# Substitutions in a minibinder against Asl7176

The target is the Asl7176 protein from Cyanophyceae.

Target sequence: MKVQFKIVVSSPPNEDNLNSLKSAASRLTNNRNSIKVKFKQEGKYYALITDFTMKNAAQYKVVDEIDKEFKFWISNFENYEDSIMSFPK

Starting binder sequence: SLKKDLESIEEKFIELLKESGGNLNNFDSEKYLEIVKSIDFSEFKELAEYFLKKESLSKDQKEYIEELKNKANDDAKRKFFRLMLMIFRSLQ

Predicted starting complex, target first:
């Protein structure tokens, strides 16, 4: 199943921010080659978007697992505002 | 009035999803955050109770929303709005 995790920050991300997202995805993914991390400016915020795949499961059963893993890696982001999770078709 | 205000919030999130075409790369996070930050904990609990009455929700989704409502902290509020967006996408 495809997973998309979006983090909204108030300042431009640094390399450590991007590497933390790669690390979070690498612990969740069933295929390391599926991991893509990018960012773009959205108004006064910046969006960091991590795409990866996981083994098929009911979405509601994995939401807490995904959120817990990313939150561990982003807990020290000083510019963190919010995060959004999606499961693309 | 109060029920209408809750429906207005739902309509705003549905519109954000429609504008994005269901892709977070195109999702307007600034508008989303403005809405989330405007909702206090009392309003969050009311919105969660509004969602708990929806027939389209699974038992597991309702149990999760109940848990978030009872925690009633910033983390629970953000998790609720993330779940709400996921639910709206699945109903599209």
């Amino acid at each position: 199943m495809k997973v998309q995790f979006k983090i909204v920050v108030s300042s431009p991300p640094n390399e450590d921010n991007l590497n933390s997202l790669k690390s979070a995805a690498s612990r969740l993914t069933n295929n390391r080659n599926s991991i893509k991390v990018k960012f773009k400016q959205e108004g006064k915020y910046y969006a960091l978007i991590t795409d990866f795949t996981m083994k098929n499961a009911a979405q509601y059963k994995v939401v807490d697992e995904i959120d817990k893993e990313f939150k561990f890696w982003i807990s020290n982001f000083e510019n963190y505002e919010d995060s959004i999770m999606s499961f693309p078709k | 009035s109060l029920k209408k205000d809750l429906e207005s919030i739902e309509e705003k999130f549905i519109e954000l999803l429609k504008e994005s075409g269901g892709n977070l790369n195109n999702f307007d996070s600034e508008k989303y955050l403005e809405i989330v930050k405007s909702i206090d904990f009392s309003e969050f609990k009311e919105l969660a109770e509004y969602f708990l009455k929806k027939e389209s929700l699974s038992k597991d989704q309702k149990e999760y929303i109940e848990e978030l409502k009872n925690k009633a902290n910033d983390d629970a509020k953000r998790k609720f709005f993330r779940l709400m967006l996921m639910i709206f996408r699945s109903l599209q």

All structures and binding outcomes here come from computational prediction, and none has been measured.

## 1. M86F

M86F is predicted to bind more weakly than its parent, the starting design. Binder Met86, in helix 5, rests against target Val63 and Phe87. The variant cannot be placed reliably, so its contacts are unknown. A rigid ring may fit this hydrophobic patch less well than flexible methionine.

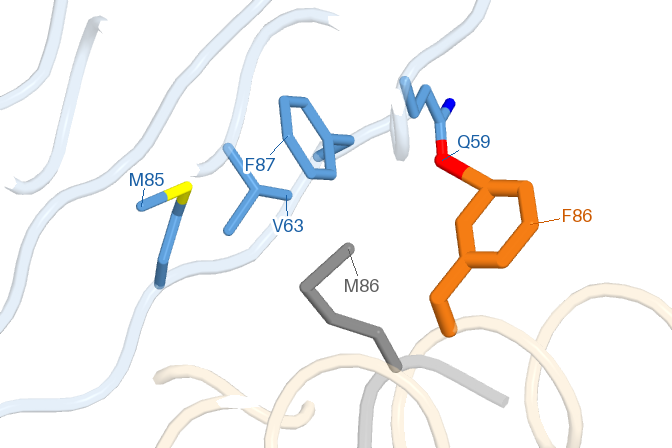
M86F near target Val63 and Phe87, with the old side chain gray, the new one orange and target residues blue. Throughout, dashed lines are the polar contacts of just the one model drawn; the text counts only contacts that most of the models share.

## 2. L24R

With L24R, the binder is predicted to bind more weakly. The parent's loop residue Leu24 makes backbone hydrogen bonds to target Gln4 and Lys6 and nestles against them, Ile84, Met85 and Ser86. No dependable pose emerges with arginine, whose charge plausibly suits neither nonpolar Ile84 nor positive Lys6.

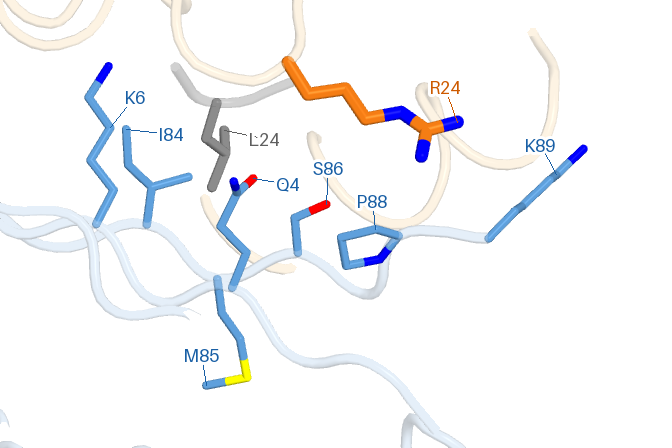
L24R, overlaid on the parent's pose, with target Gln4, Lys6 and Ile84.

## 3. K37R+R82S

K37R+R82S is predicted to bind much more tightly and becomes the parent. In helix 2, binder Arg37 keeps lysine's salt bridge to target Glu81. In helix 5, Arg82 bridges to target Asp67 and contacts Ser83 and Ile84, whereas Ser82 lies against target Met85 and hydrogen-bonds to its backbone.

Binder Arg78 also switches its salt bridge from target Asp82 to Asp67. The small serine may let the helix settle against the target strand, though neither substitution is tested alone.

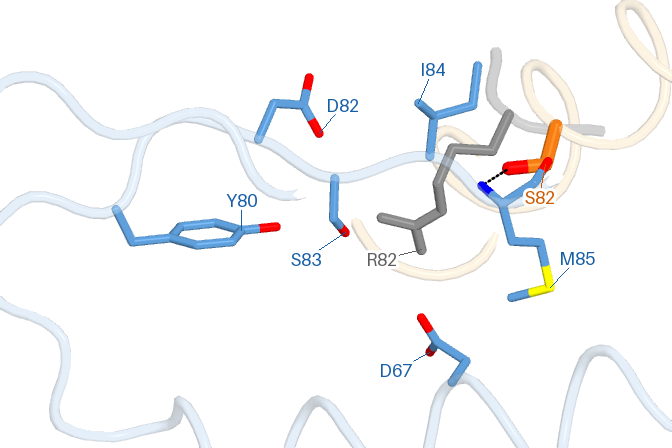
R82S with target Asp67, Ser83, Ile84 and Met85.

## 4. D28E+R37E

This variant, D28E+R37E, is predicted to bind much more weakly. In the parent, loop residue Asp28 only grazes target Glu42, while Arg37 pairs with target Glu81. The variant has no trustworthy pose. Repulsion between binder Glu37 and target Glu81 is a reasonable suspect, but D28E may contribute.

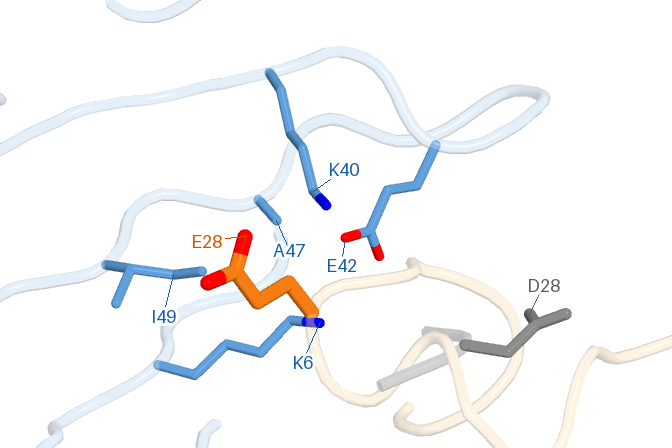
D28E, overlaid on the parent's pose, with target Lys6, Lys40 and Glu42.

## 5. S29W+R89V

Together, S29W+R89V give a binder predicted to bind much more weakly. The parent's Ser29, in helix 2, hydrogen-bonds to target Lys6 and Glu42, and its Arg89, in helix 5, to the backbone of target Phe87. The variant's placement is uncertain. Both substitutions put hydrophobic groups at polar contacts, and either could be responsible.

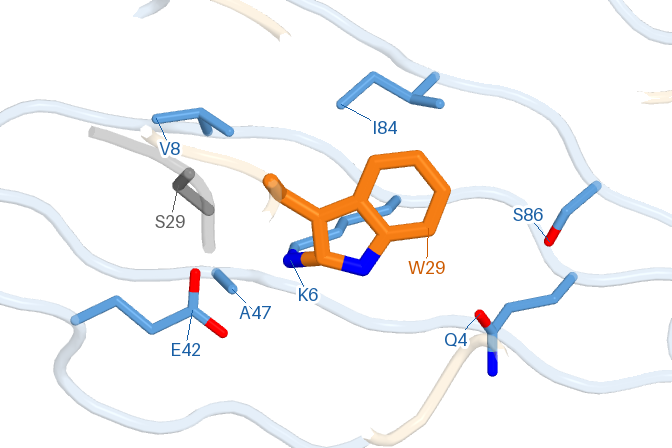
S29W with target Lys6, Val8 and Glu42.

## 6. R89Q

R89Q is predicted to bind more tightly and is carried forward. Binder Arg89's hydrogen bond to the backbone of target Phe87 disappears, and Gln89 only brushes target Ser86, Phe87 and Lys89. These contacts do not explain the gain, although removing a positive charge near target Lys89 might help.

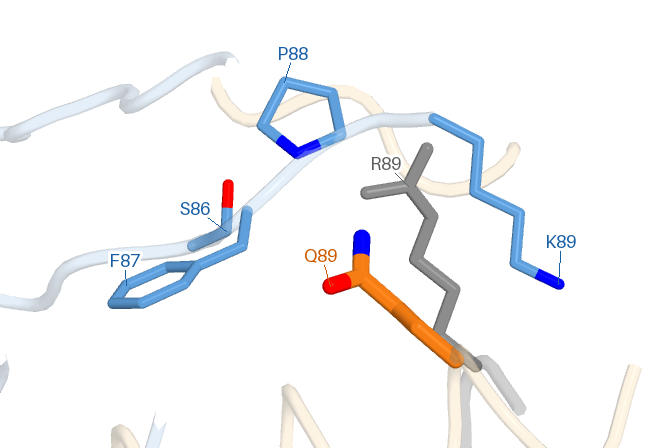
R89Q with target Ser86, Phe87 and Lys89.

## 7. K79H

The K79H variant is predicted to bind more weakly. Binder Lys79, in helix 5, lies along target Val63 and Asp67 and forms a salt bridge with Asp64. Histidine stays on this patch and hydrogen-bonds to Asp67, but the bridge is gone, and binder Tyr64 also loses its hold on target Asp64. This acidic helix probably prefers a long, charged side chain to a shorter, mostly neutral ring.

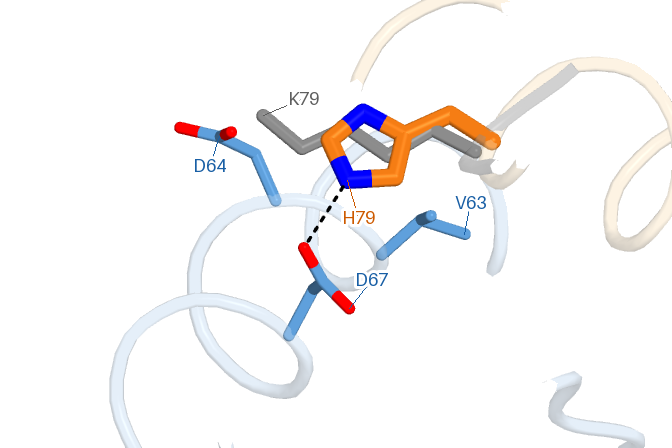
K79H with target Val63, Asp64 and Asp67.

## 8. L24F

L24F is predicted to bind much more weakly. Binder Phe24 touches only target Ser86, giving up leucine's wider packing and its backbone hydrogen bonds to target Gln4 and Lys6. Binder Asn23 also loses its bond to Gln4, and binder Phe13 its contact with target Ile84. Hydrophobicity alone appears insufficient, perhaps because the ring displaces the loop.

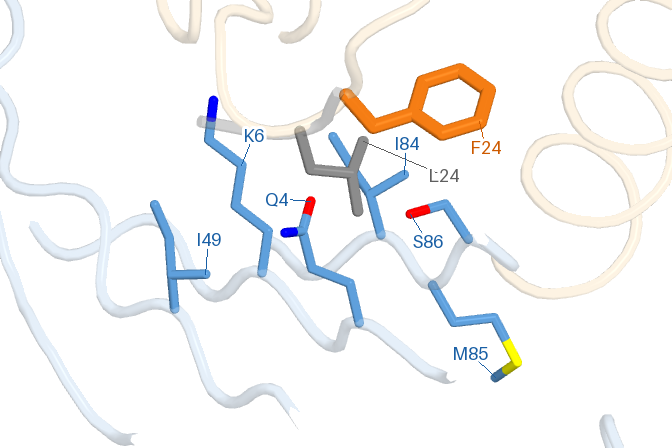
L24F with target Gln4, Lys6, Ile84 and Ser86.

## 9. L24A+Y32L

With L24A+Y32L, the design is predicted to bind more weakly. Binder Ala24 trades leucine's contacts for a backbone hydrogen bond to target Ser86. In helix 2, binder Tyr32 touches target Asp82 and Ile84 and bonds to the backbone of Ser83, while Leu32, lacking a hydroxyl, simply meets target Lys6 and Ile84.

Binder Asn25 also loses its hydrogen bonds to target Lys38 and Lys40. Alanine may be too small to seat the loop, but its effect cannot be separated from that of Y32L.

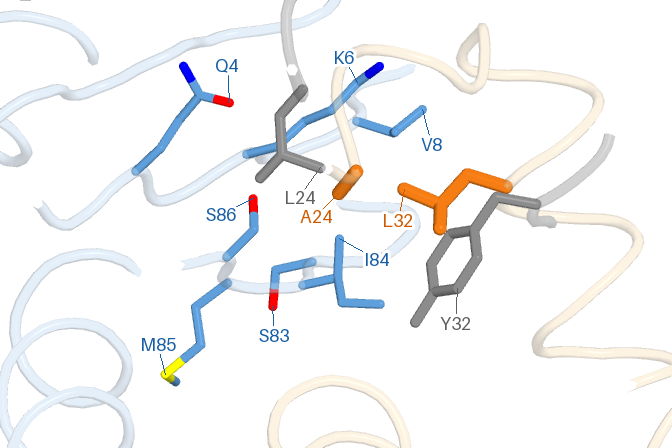
L24A+Y32L with target Lys6, Ser83, Ile84 and Ser86.

## 10. N26D+D75L

N26D+D75L is predicted to bind much more weakly. The parent's loop residue Asn26 hardly reaches target Lys40, while its Asp75, in helix 5, forms a salt bridge with target Lys71 despite lying near Asp67. No reliable complex is obtained for the variant. Losing the bridge may outweigh any relief of repulsion, though the new charge at binder position 26 could also matter.

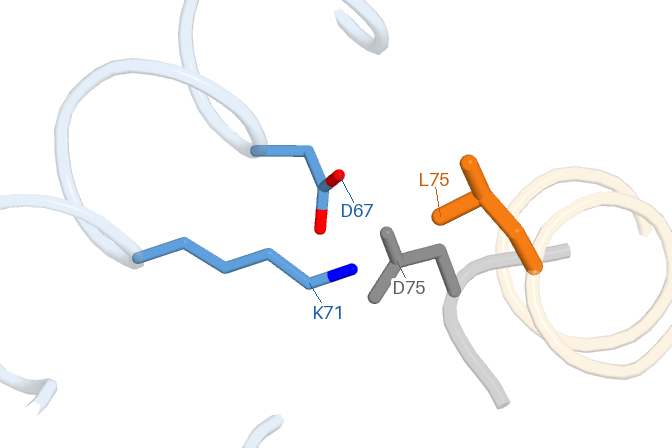
D75L with target Asp67 and Lys71.

## 11. S29W

On its own, S29W is predicted to bind much more weakly. Binder Trp29 leans on target Lys6, Val8 and Ile84 but lacks serine's hydrogen bonds to Lys6 and Glu42. Binder Glu30 and Tyr32 lose contact with target Tyr45 and Asp82, respectively, suggesting that the bulky ring shifts helix 2. This substitution could be enough to account for variant 5.

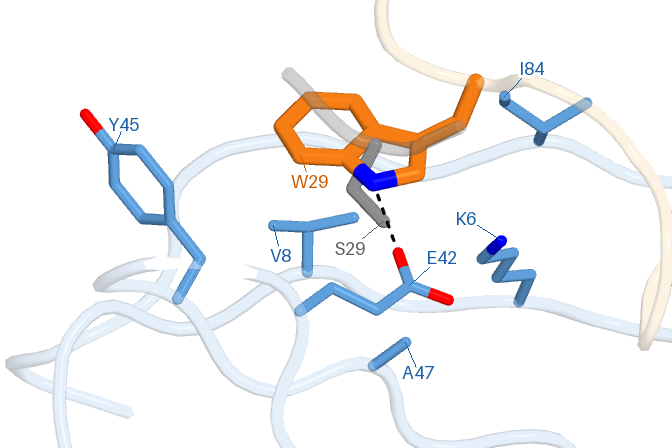
S29W with target Lys6, Val8, Glu42 and Ile84.

## 12. R37K+R78Y

The pair R37K+R78Y is predicted to bind much more weakly. In the parent, Arg37 bridges to target Glu81, and Arg78, in helix 5, bridges to target Asp67 and touches Ser83. The variant's pose is too uncertain to read. Since binder Lys37 reaches Glu81 in the starting design, loss of charge at position 78 is the likelier cause, though it is not isolated.

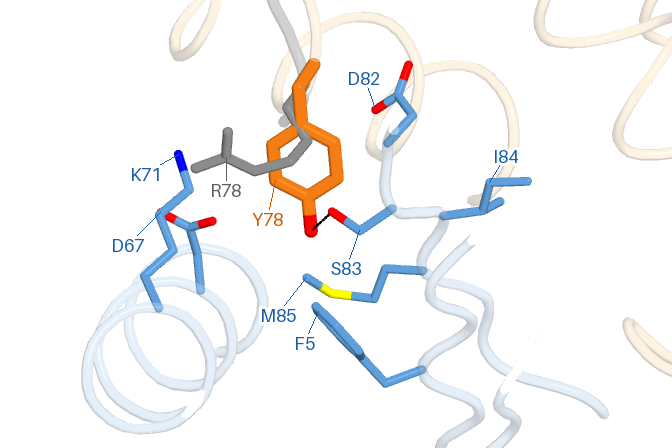
R78Y with target Asp67, Lys71 and Ser83.

## 13. L85M

L85M is predicted to bind more tightly, making it the new parent. Binder Met85, in helix 5, sits against target Ile84 and Ser86 just as leucine does. The gains lie elsewhere: the binder's Gly22 backbone and Gln89 hydrogen-bond to target Ser86, and binder Met86 meets target Val63. An unbranched, flexible side chain may let these neighbors settle closer.

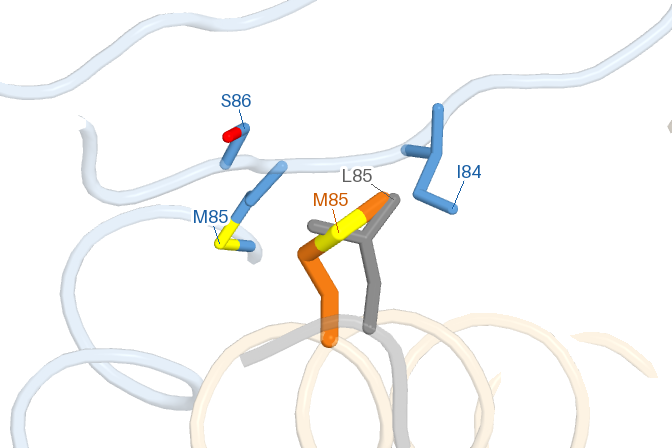
L85M with target Ile84, Met85 and Ser86.

## 14. L24R

In this parent, L24R is predicted to bind much more weakly. Binder Arg24 retains only the contact with target Ser86, losing the backbone bonds to Gln4 and Lys6. Binder Gly22 and Asn23 lose their hydrogen bonds too. New contacts from binder Asn25 to target Gln4 and Ser86, and from binder Asp60 to target Tyr60, apparently do not compensate. Every replacement tried here is consistent with the loop needing leucine's size and shape.

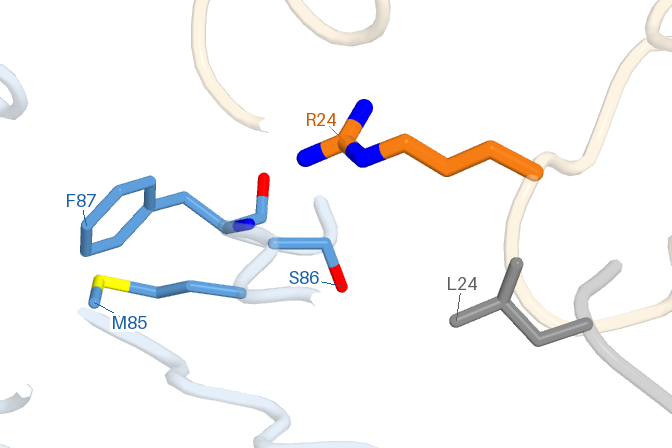
L24R, with the parent overlaid on the variant's pose, near target Met85, Ser86 and Phe87.

## 15. E30D

E30D is predicted to bind about as tightly as the parent and is not kept. In helix 2, binder Asp30 touches target Tyr45 as glutamate does, although binder Leu33 loses contact with target Glu81. Either acidic side chain seems long enough here.

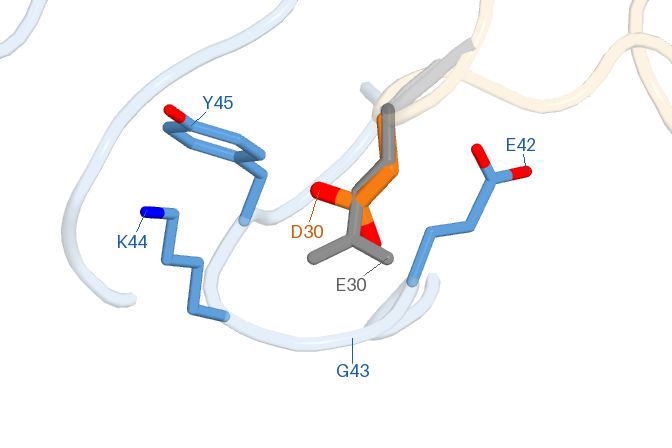
E30D with target Glu42 and Tyr45.

## 16. R37S

R37S leaves predicted binding essentially unchanged, and the parent stays. Binder Ser37 makes no lasting target contact, so the salt bridge to target Glu81 is lost, as is binder Gln89's hydrogen bond to target Ser86. The bridge appears dispensable, which points indirectly to R82S as the main contributor in variant 3.

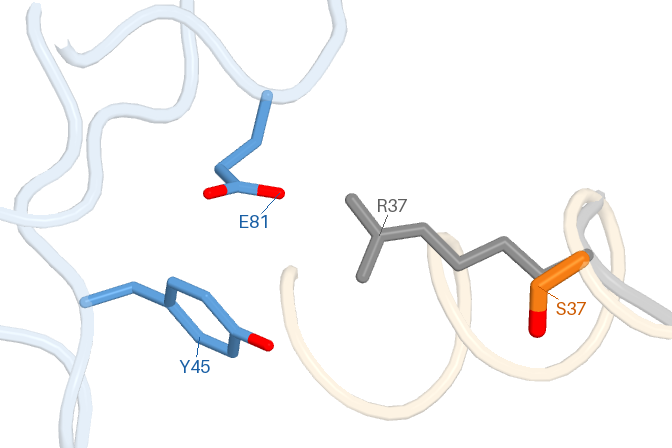
R37S with target Tyr45 and Glu81.

## The final design

The best design is variant 13, which carries K37R+R82S+L85M+R89Q. It is predicted to bind much more tightly than the starting design, with a confidently modelled interface.

Final binder sequence: SLKKDLESIEEKFIELLKESGGNLNNFDSEKYLEIVRSIDFSEFKELAEYFLKKESLSKDQKEYIEELKNKANDDAKRKFFSLMMMIFQSLQ

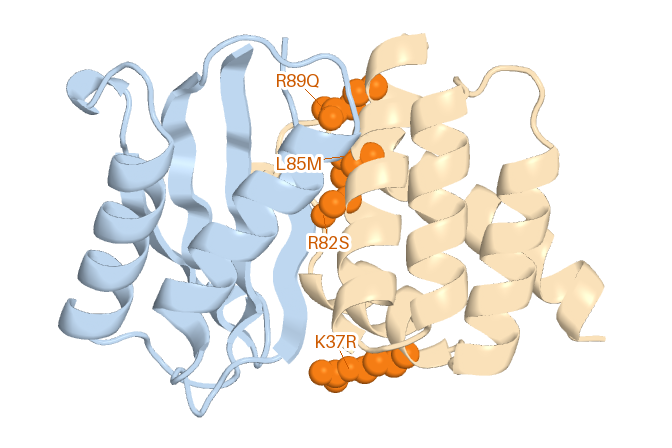
The final complex, with the target pale blue, the binder pale orange and side chains that differ from the start as orange spheres.

## What this target wants from a binder

Along the target's strands, the predictions favor leucine at binder position 24, in a loop whose backbone bonds to target Gln4 and Lys6. They also favor small, polar Ser29 facing target Lys6 and Glu42. Binder Phe13, Phe27 and Tyr32 add aromatic packing around target Ile84.

In binder helix 5, the favored charges complement the target's helix: binder Asp75, Arg78 and Lys79 pair with target Lys71, Asp67 and Asp64, respectively, though only position 79 is tested alone. Further along, the predictions favor flexible methionines at binder positions 85 and 86, neutral glutamine at 89 and probably a small hydrogen-bonding residue at 82.

Binder position 30 tolerates aspartate, and 37 tolerates serine. The predictions argue against arginine or phenylalanine at 24, tryptophan at 29, histidine at 79 and phenylalanine at 86. With less certainty, because the evidence comes from paired substitutions, they also discourage alanine at 24, a negative charge at 37, and removing the charges at 75 and 78.